# Reshaping a nanobody's interface with an Idiomarina DUF4165 protein

The starting design is a nanobody that sits against the strands of its target, a DUF4165 domain-containing protein from Idiomarina.

Starting nanobody: QVQLQESGGGLVQPGGSLRLSCAASGFTFSSYIMNWVRQAPGEGREWVSSISRDGREKYYADSVKGRFTIARDNVKNTLYLLMDSLKSDDTAVYYCARSPEIPPHVPELLESWGQGTQVTVSS

Target: MNINFKASVAVLGLLASLPSIAAETFHVASSIYQNGELVESPVMIVEADKKAYMTIGDDFSYELTVSPNADQTVQVKTALTVNQVSASPVLTVAYDKQASVEVGKTKLTVRVNQYNGS

Predicted complex (target, then binder):
């Protein structure tokens, strides 16, 4: 009888001791403007600290990495190429707040929310 | 009813190329985001690439960026993955899957998986 209890406790203890470093997932809504005109408005679901990359045709590419901070903000590192004009803006934004940055001809706006797909 | 069938896998040397196809039937193909996912032996599923309904937006994992190209043909109801500069780490069974959500999602939300096609990269 004691052996069965110890085996059951060990199994439960093992399950309860798993640390959760499950990758946080973010919903990132972006708007990219060039010369004041909206070019594209991609939406991406990305895992924390993993680079995501997308293209539209031969003239648009967009790369981003979302890194959460301890203070309920995220850093969004991006690389954009629009019609052979490149920019690499970095933003820090609170969840569900829009942030914008202009680099030369290019404006990027982002809104980031936590996303927990099961 | 929903059917997805992958083909085009095989054995290839490092640096080689393959083109995978996924034939779709039993649903309105052009109404779904389409995805490639791979699974190496003893590993979990890894999302590889996604493509929007109209084929304009193409998304890639960093591990395949610049080497793989996703495409779709909504007339032929076929999804493609063009794989260049293949590495041993690309060895896996490759699956196509659809997703009903507009933005790309993590692999857990993908549905209607095909049978898979084996890609083996070895010298």

Every structure and binding change here comes from a computer's assessment of predicted interfaces, with nothing measured. Residues are numbered sequentially along each chain, without an antibody numbering scheme.

The nanobody's CDR2 and adjoining framework lie along a target strand, with Lys58 and Tyr60 making backbone hydrogen bonds to target Thr55 and Tyr53. Between them, binder Tyr59 rests on target Met44 and Met54. Binder Arg56 forms a salt bridge with target Glu40, which also has the negatively charged binder Glu57 close by. From CDR3, His105 touches target Ile45 and Leu109 meets target Tyr115. Each trial is compared with the working design, meaning the best so far.

## 1. P103Y and E108S

Should we worry that P103Y with E108S might spoil binding? Yes, binding is predicted to worsen. In CDR3, Pro103 only grazes target Val43 and Ile45, and Glu108 has no lasting partner. The variant finds no reliable pose, and the sparse old contacts do not explain why. We keep the starting design.

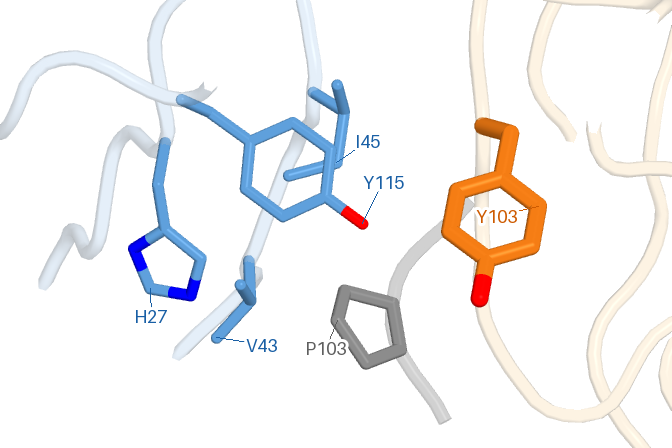
P103Y overlaid on the earlier pose, with the old side chain gray, the new one orange, and target Val43, Ile45 and Tyr115 blue. Each close-up shows one of several predicted models, with close polar atoms joined by dashes; only those that persist from model to model count as bonds in the text.

## 2. E57W, Y59N and L109D

Are E57W, Y59N and L109D expected to raise affinity? No, a large decrease is expected. The original side chains cover target Met44, Met54, Ile56 and Tyr115, and the variant cannot be placed with confidence. Polar asparagine and charged aspartate probably suit these greasy surfaces poorly, though no replacement can be blamed individually.

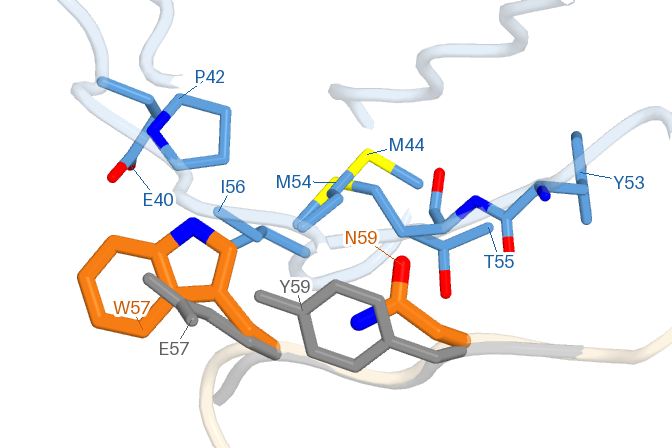
E57W and Y59N overlaid on the earlier pose, near target Glu40, Met44, Met54 and Ile56.

## 3. P103F

What is the verdict on P103F? Unfavorable, with weaker predicted binding. Phenylalanine offers more surface to target Val43 and Ile45, which the proline merely brushes, yet no dependable pose emerges. Proline restricts the backbone and may help shape this version of CDR3.

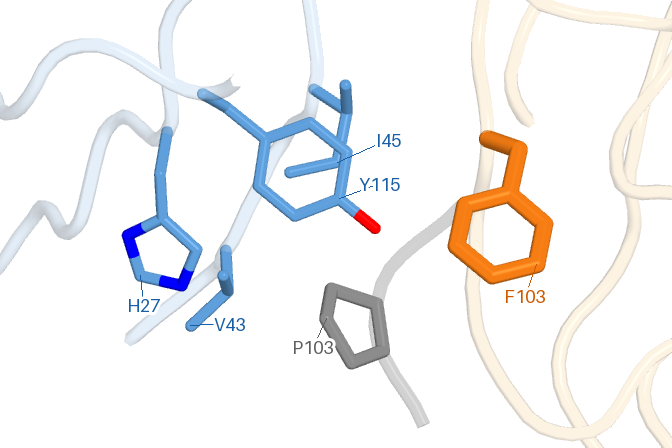
P103F overlaid on the earlier pose, beside target Val43, Ile45 and Tyr115.

## 4. Y59I

Is there reason to fear Y59I? Yes, the modelled binding weakens. Binder Tyr59 lies against target Met44 and Met54, whereas the isoleucine variant's placement is uncertain. Methionines often pack well against aromatic rings, so being hydrophobic may not be enough here.

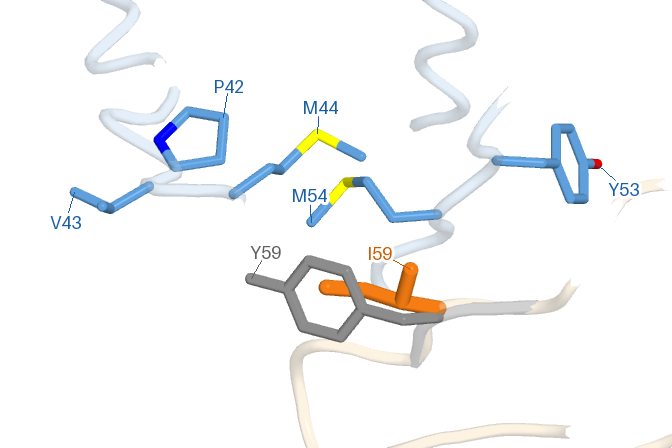
Y59I overlaid on the earlier pose, beside target Met44 and Met54.

## 5. R56H, K58N and Y59M

Should R56H, K58N and Y59M tighten binding? No, it is predicted to become much weaker. These CDR2 positions supply the salt bridge to target Glu40, a backbone bond to target Thr55 and the ring against the methionines. No trustworthy pose shows what replaces them, but losing both positive charge and the tyrosine ring is a plausible cause.

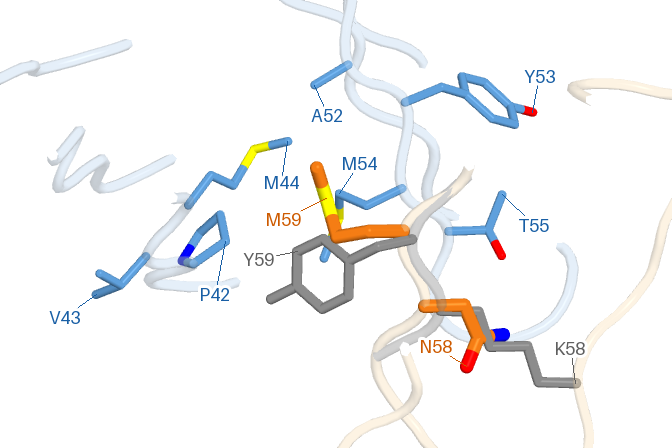
Y59M and K58N overlaid on the earlier pose, near target Met44, Met54 and Thr55.

## 6. R56I, E108P and L109K

How do R56I, E108P and L109K fare? Unfavorably: computed binding falls. Isoleucine cannot keep the salt bridge to target Glu40, proline constrains CDR3, and lysine puts a charge where leucine meets target Tyr115. Any of these could matter, and the new pose is unresolved. The starting design remains the working design.

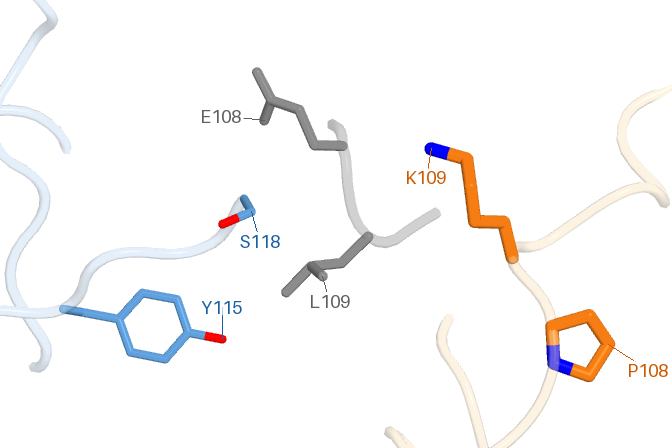
E108P and L109K overlaid on the earlier pose, near target Tyr115 and Ser118.

## 7. E57K and I102T

Might E57K with I102T wreck binding? No, the pair is predicted to enhance it. Binder Lys57 makes a salt bridge with target Glu40 in place of a like-charge encounter, and still lies against target Met54 and Ile56. The pose shifts, and binder position 102 has no steady contact before or after. Charge reversal is an appealing explanation, although it is not tested alone. Both replacements enter the working design.

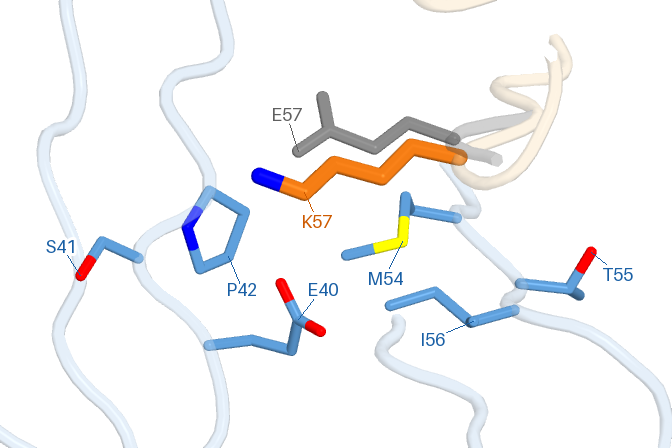
E57K with target Glu40, Met54 and Ile56.

## 8. T102I, P103F and V106I

Do we expect higher affinity from T102I, P103F and V106I? Yes, an increase is predicted. The pose shifts again and CDR3 engages. The restored Ile102 rests on target Met44 and makes a backbone hydrogen bond with target Ile45. Binder Phe103 presses against that same Ile45, while binder Ile106 turns a light touch into packing across target Thr25, Ile45, Val46 and Glu47.

Nearby, binder Glu101 and Pro104 reach target Ile45 and Ala52, respectively, and binder His105 trades target Ile45 for Lys50. Since P103F alone is unfavorable in trial 3, its effect may depend on its surroundings. All three replacements are carried forward as a group.

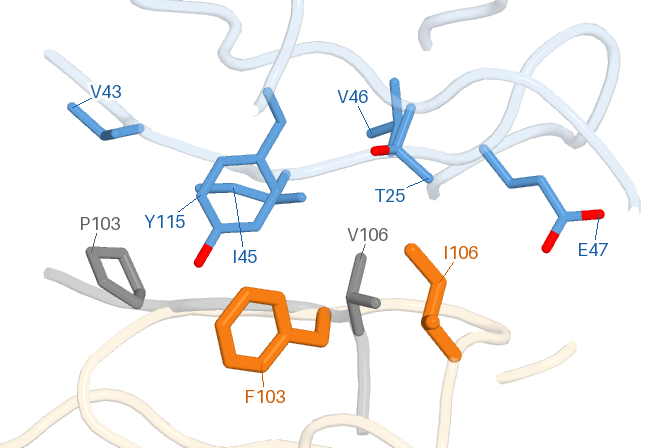
V106I and P103F with target Thr25, Ile45, Val46 and Glu47.

## 9. I102L

What should we make of I102L? It is strongly unfavorable, with far weaker predicted binding. Binder Ile102 holds target Met44 and Ile45, but the leucine variant has no convincing pose. The side chains are the same size, which suggests that shape matters: isoleucine branches next to the backbone and favors strand-like geometry.

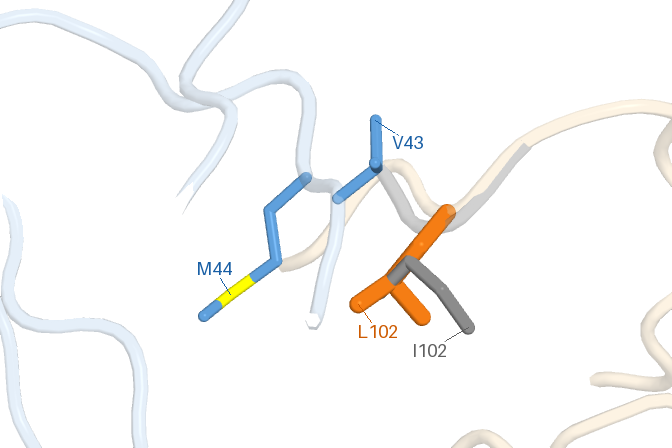
I102L overlaid on the earlier pose, beside target Val43 and Met44.

## 10. R56K, K58I and I106A

Should R56K, K58I and I106A concern us? Yes, binding is predicted to worsen greatly. Alanine is probably too small to span target Thr25 and Ile45 through Glu47. The CDR2 replacements may also disturb the salt bridge to target Glu40 and the backbone bond to target Thr55. The new contacts are uncertain, and the effects cannot be separated.

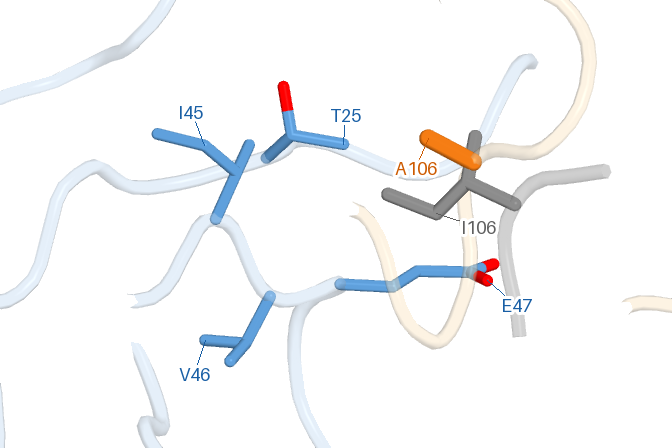
I106A with target Thr25, Ile45, Val46 and Glu47.

## 11. I102T

Is I102T expected to increase affinity? No, a large drop is expected. Threonine keeps the backbone bond to target Ile45 but loses the packing against target Met44. It branches as isoleucine does, so the smaller, more polar side chain is the likely problem. The same replacement accompanies a gain in trial 7, before this position engages the target.

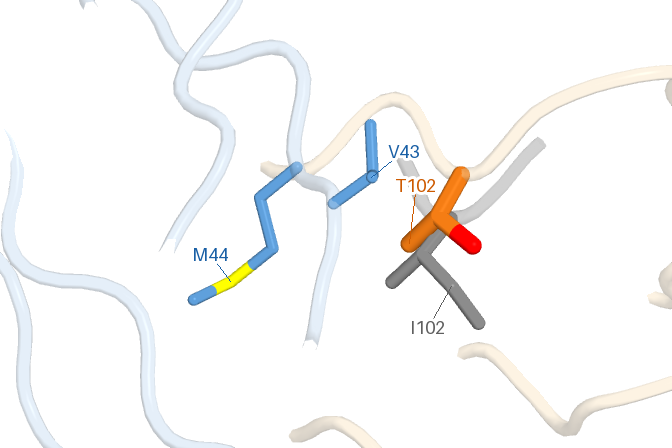
I102T with target Val43 and Met44.

## 12. E101R

Where does E101R leave us? With much weaker computed binding. Binder Glu101 leans on target Ile45, and the arginine variant cannot be positioned reliably. That nonpolar contact does not explain why reversing the charge costs so much.

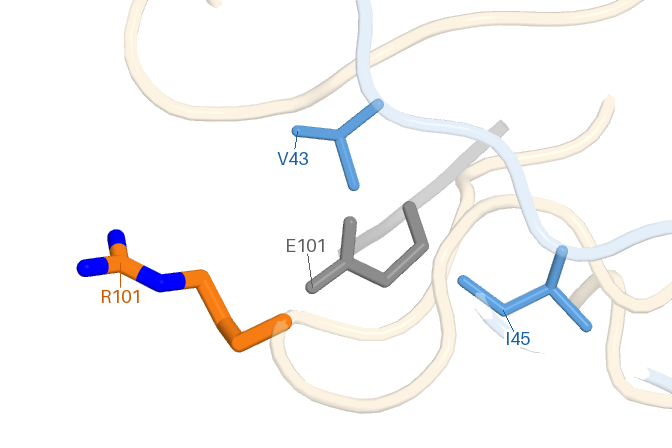
E101R overlaid on the earlier pose, beside target Val43 and Ile45.

## 13. K57R

Could K57R damage binding? No, an improvement is predicted. Like lysine, arginine forms a salt bridge with target Glu40 and lies over target Pro42, Met54 and Ile56. The partners are unchanged, so we can only infer that its broad, flat charged group fits them better. Arg57 joins the working design.

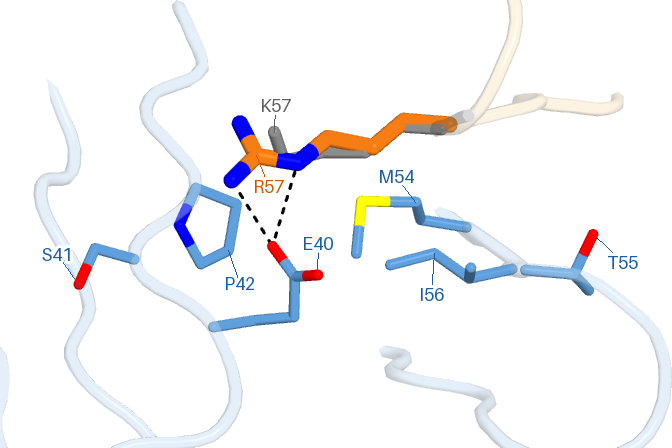
K57R with target Glu40, Pro42, Met54 and Ile56.

## 14. R57V and I102W

Should affinity rise with R57V and I102W? No, a steep fall is predicted. Valine cannot pair with target Glu40, and tryptophan may be too bulky for the place isoleucine occupies beside target Met44. With paired replacements and no clear pose, both explanations remain open.

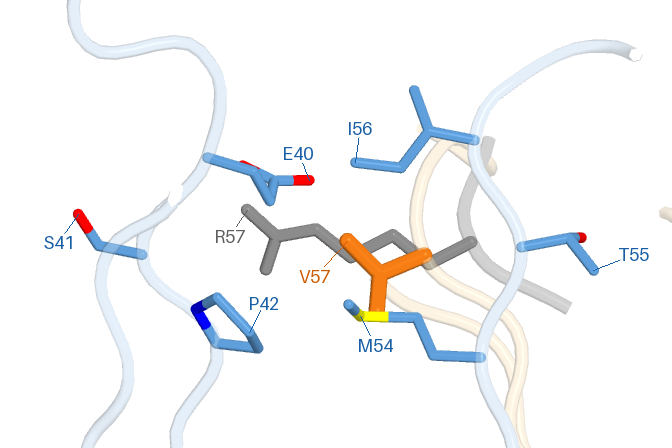
R57V with target Glu40, Pro42, Met54 and Ile56.

## 15. Y59P

What is the verdict on Y59P? Very unfavorable, with far weaker modelled binding. Proline removes the aromatic ring from target Met44 and Met54, and no credible pose remains. It may also distort the binder backbone on either side, which pairs with the target strand.

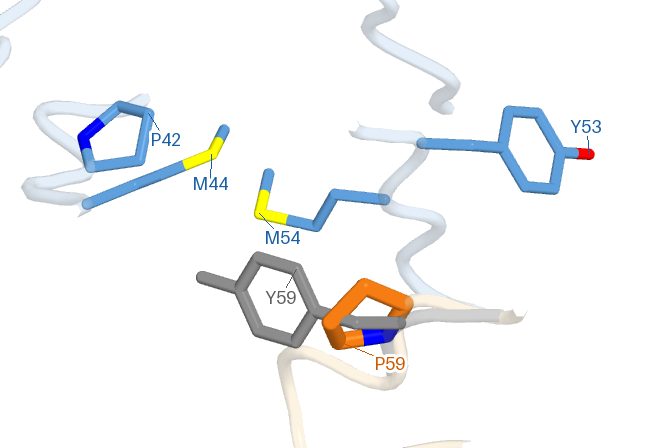
Y59P overlaid on the earlier pose, near target Met44, Tyr53 and Met54.

## 16. I102Y and H105K

Ought we to be uneasy about I102Y with H105K? Yes, predicted binding deteriorates sharply. Binder His105 sits against target Lys50 and hydrogen-bonds to the backbone of target Lys51, so another lysine there may be repelled. Tyrosine may meanwhile crowd target Met44. Both are inferences, since the variant's placement is unclear.

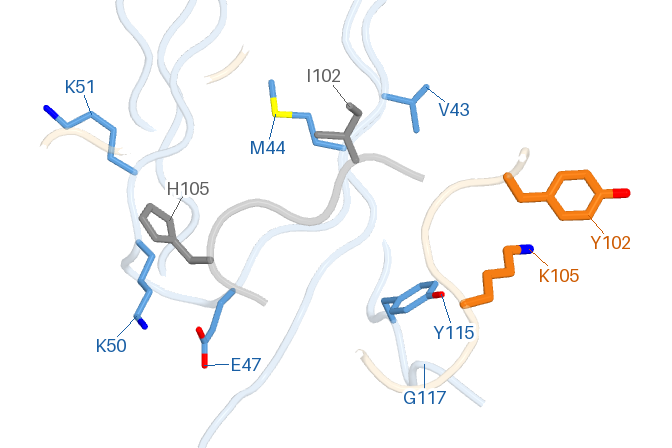
H105K and I102Y overlaid on the earlier pose, near target Met44, Lys50 and Lys51.

## 17. R57G and I106K

Are R57G and I106K expected to strengthen binding? No, a decrease is expected. Binder Gly57 scarcely reaches the target, and neither it nor binder Arg56 now forms a salt bridge with target Glu40. Binder Lys106 gains one with target Glu47 but gives up target Ile45 and Val46. Among other rearrangements, binder Asp62 approaches the like-charged target Glu63. The new salt bridge apparently cannot repay these losses.

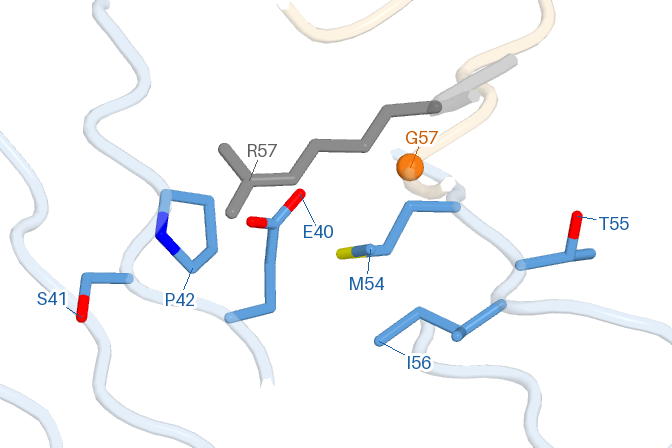
R57G with target Glu40, Met54, Thr55 and Ile56.

## 18. I106L

How does I106L come out? Neutral: predicted binding is about the same. Leucine keeps the packing against target Thr25 and Ile45 while losing target Val46 and Glu47, which suggests that the latter contacts are dispensable. The working design retains Ile106.

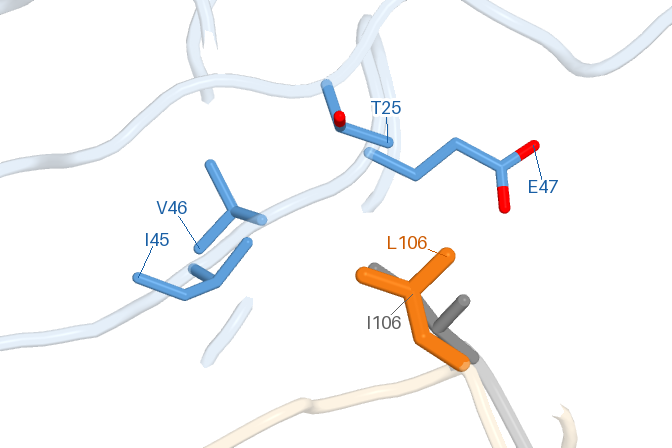
I106L with target Thr25, Ile45, Val46 and Glu47.

## What this target wants

The best design carries E57R, P103F and V106I relative to the start. It is predicted to bind far better, with moderate confidence in the modelled interface.

Final nanobody: QVQLQESGGGLVQPGGSLRLSCAASGFTFSSYIMNWVRQAPGEGREWVSSISRDGRRKYYADSVKGRFTIARDNVKNTLYLLMDSLKSDDTAVYYCARSPEIFPHIPELLESWGQGTQVTVSS

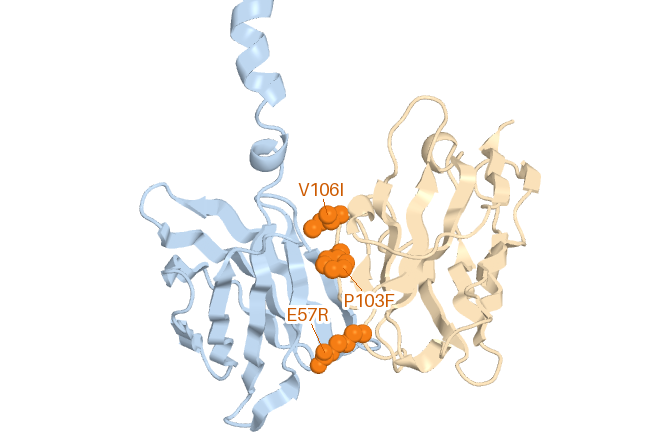
The whole final complex, with the target pale blue, the binder pale orange and the side chains that differ from the start as orange spheres.

In CDR2, the predictions favor positive charge facing target Glu40, with arginine preferred over lysine at binder position 57. Binder Arg56 shares that partner, though it is never replaced alone. They also favor the aromatic binder Tyr59 against target Met44 and Met54, flanked by backbone pairing from binder positions 58 and 60.

In CDR3, they favor well-fitted hydrophobic side chains around target Met44 and Ile45: isoleucine specifically at binder position 102, phenylalanine at 103 within the engaged loop, and isoleucine or leucine at 106. Binder Glu101 is best kept, as is His105 on less direct evidence.

The predictions argue against removing the positive charges near target Glu40, losing the aromatic ring at binder position 59, or changing the shape or polarity of binder Ile102 once it meets the target.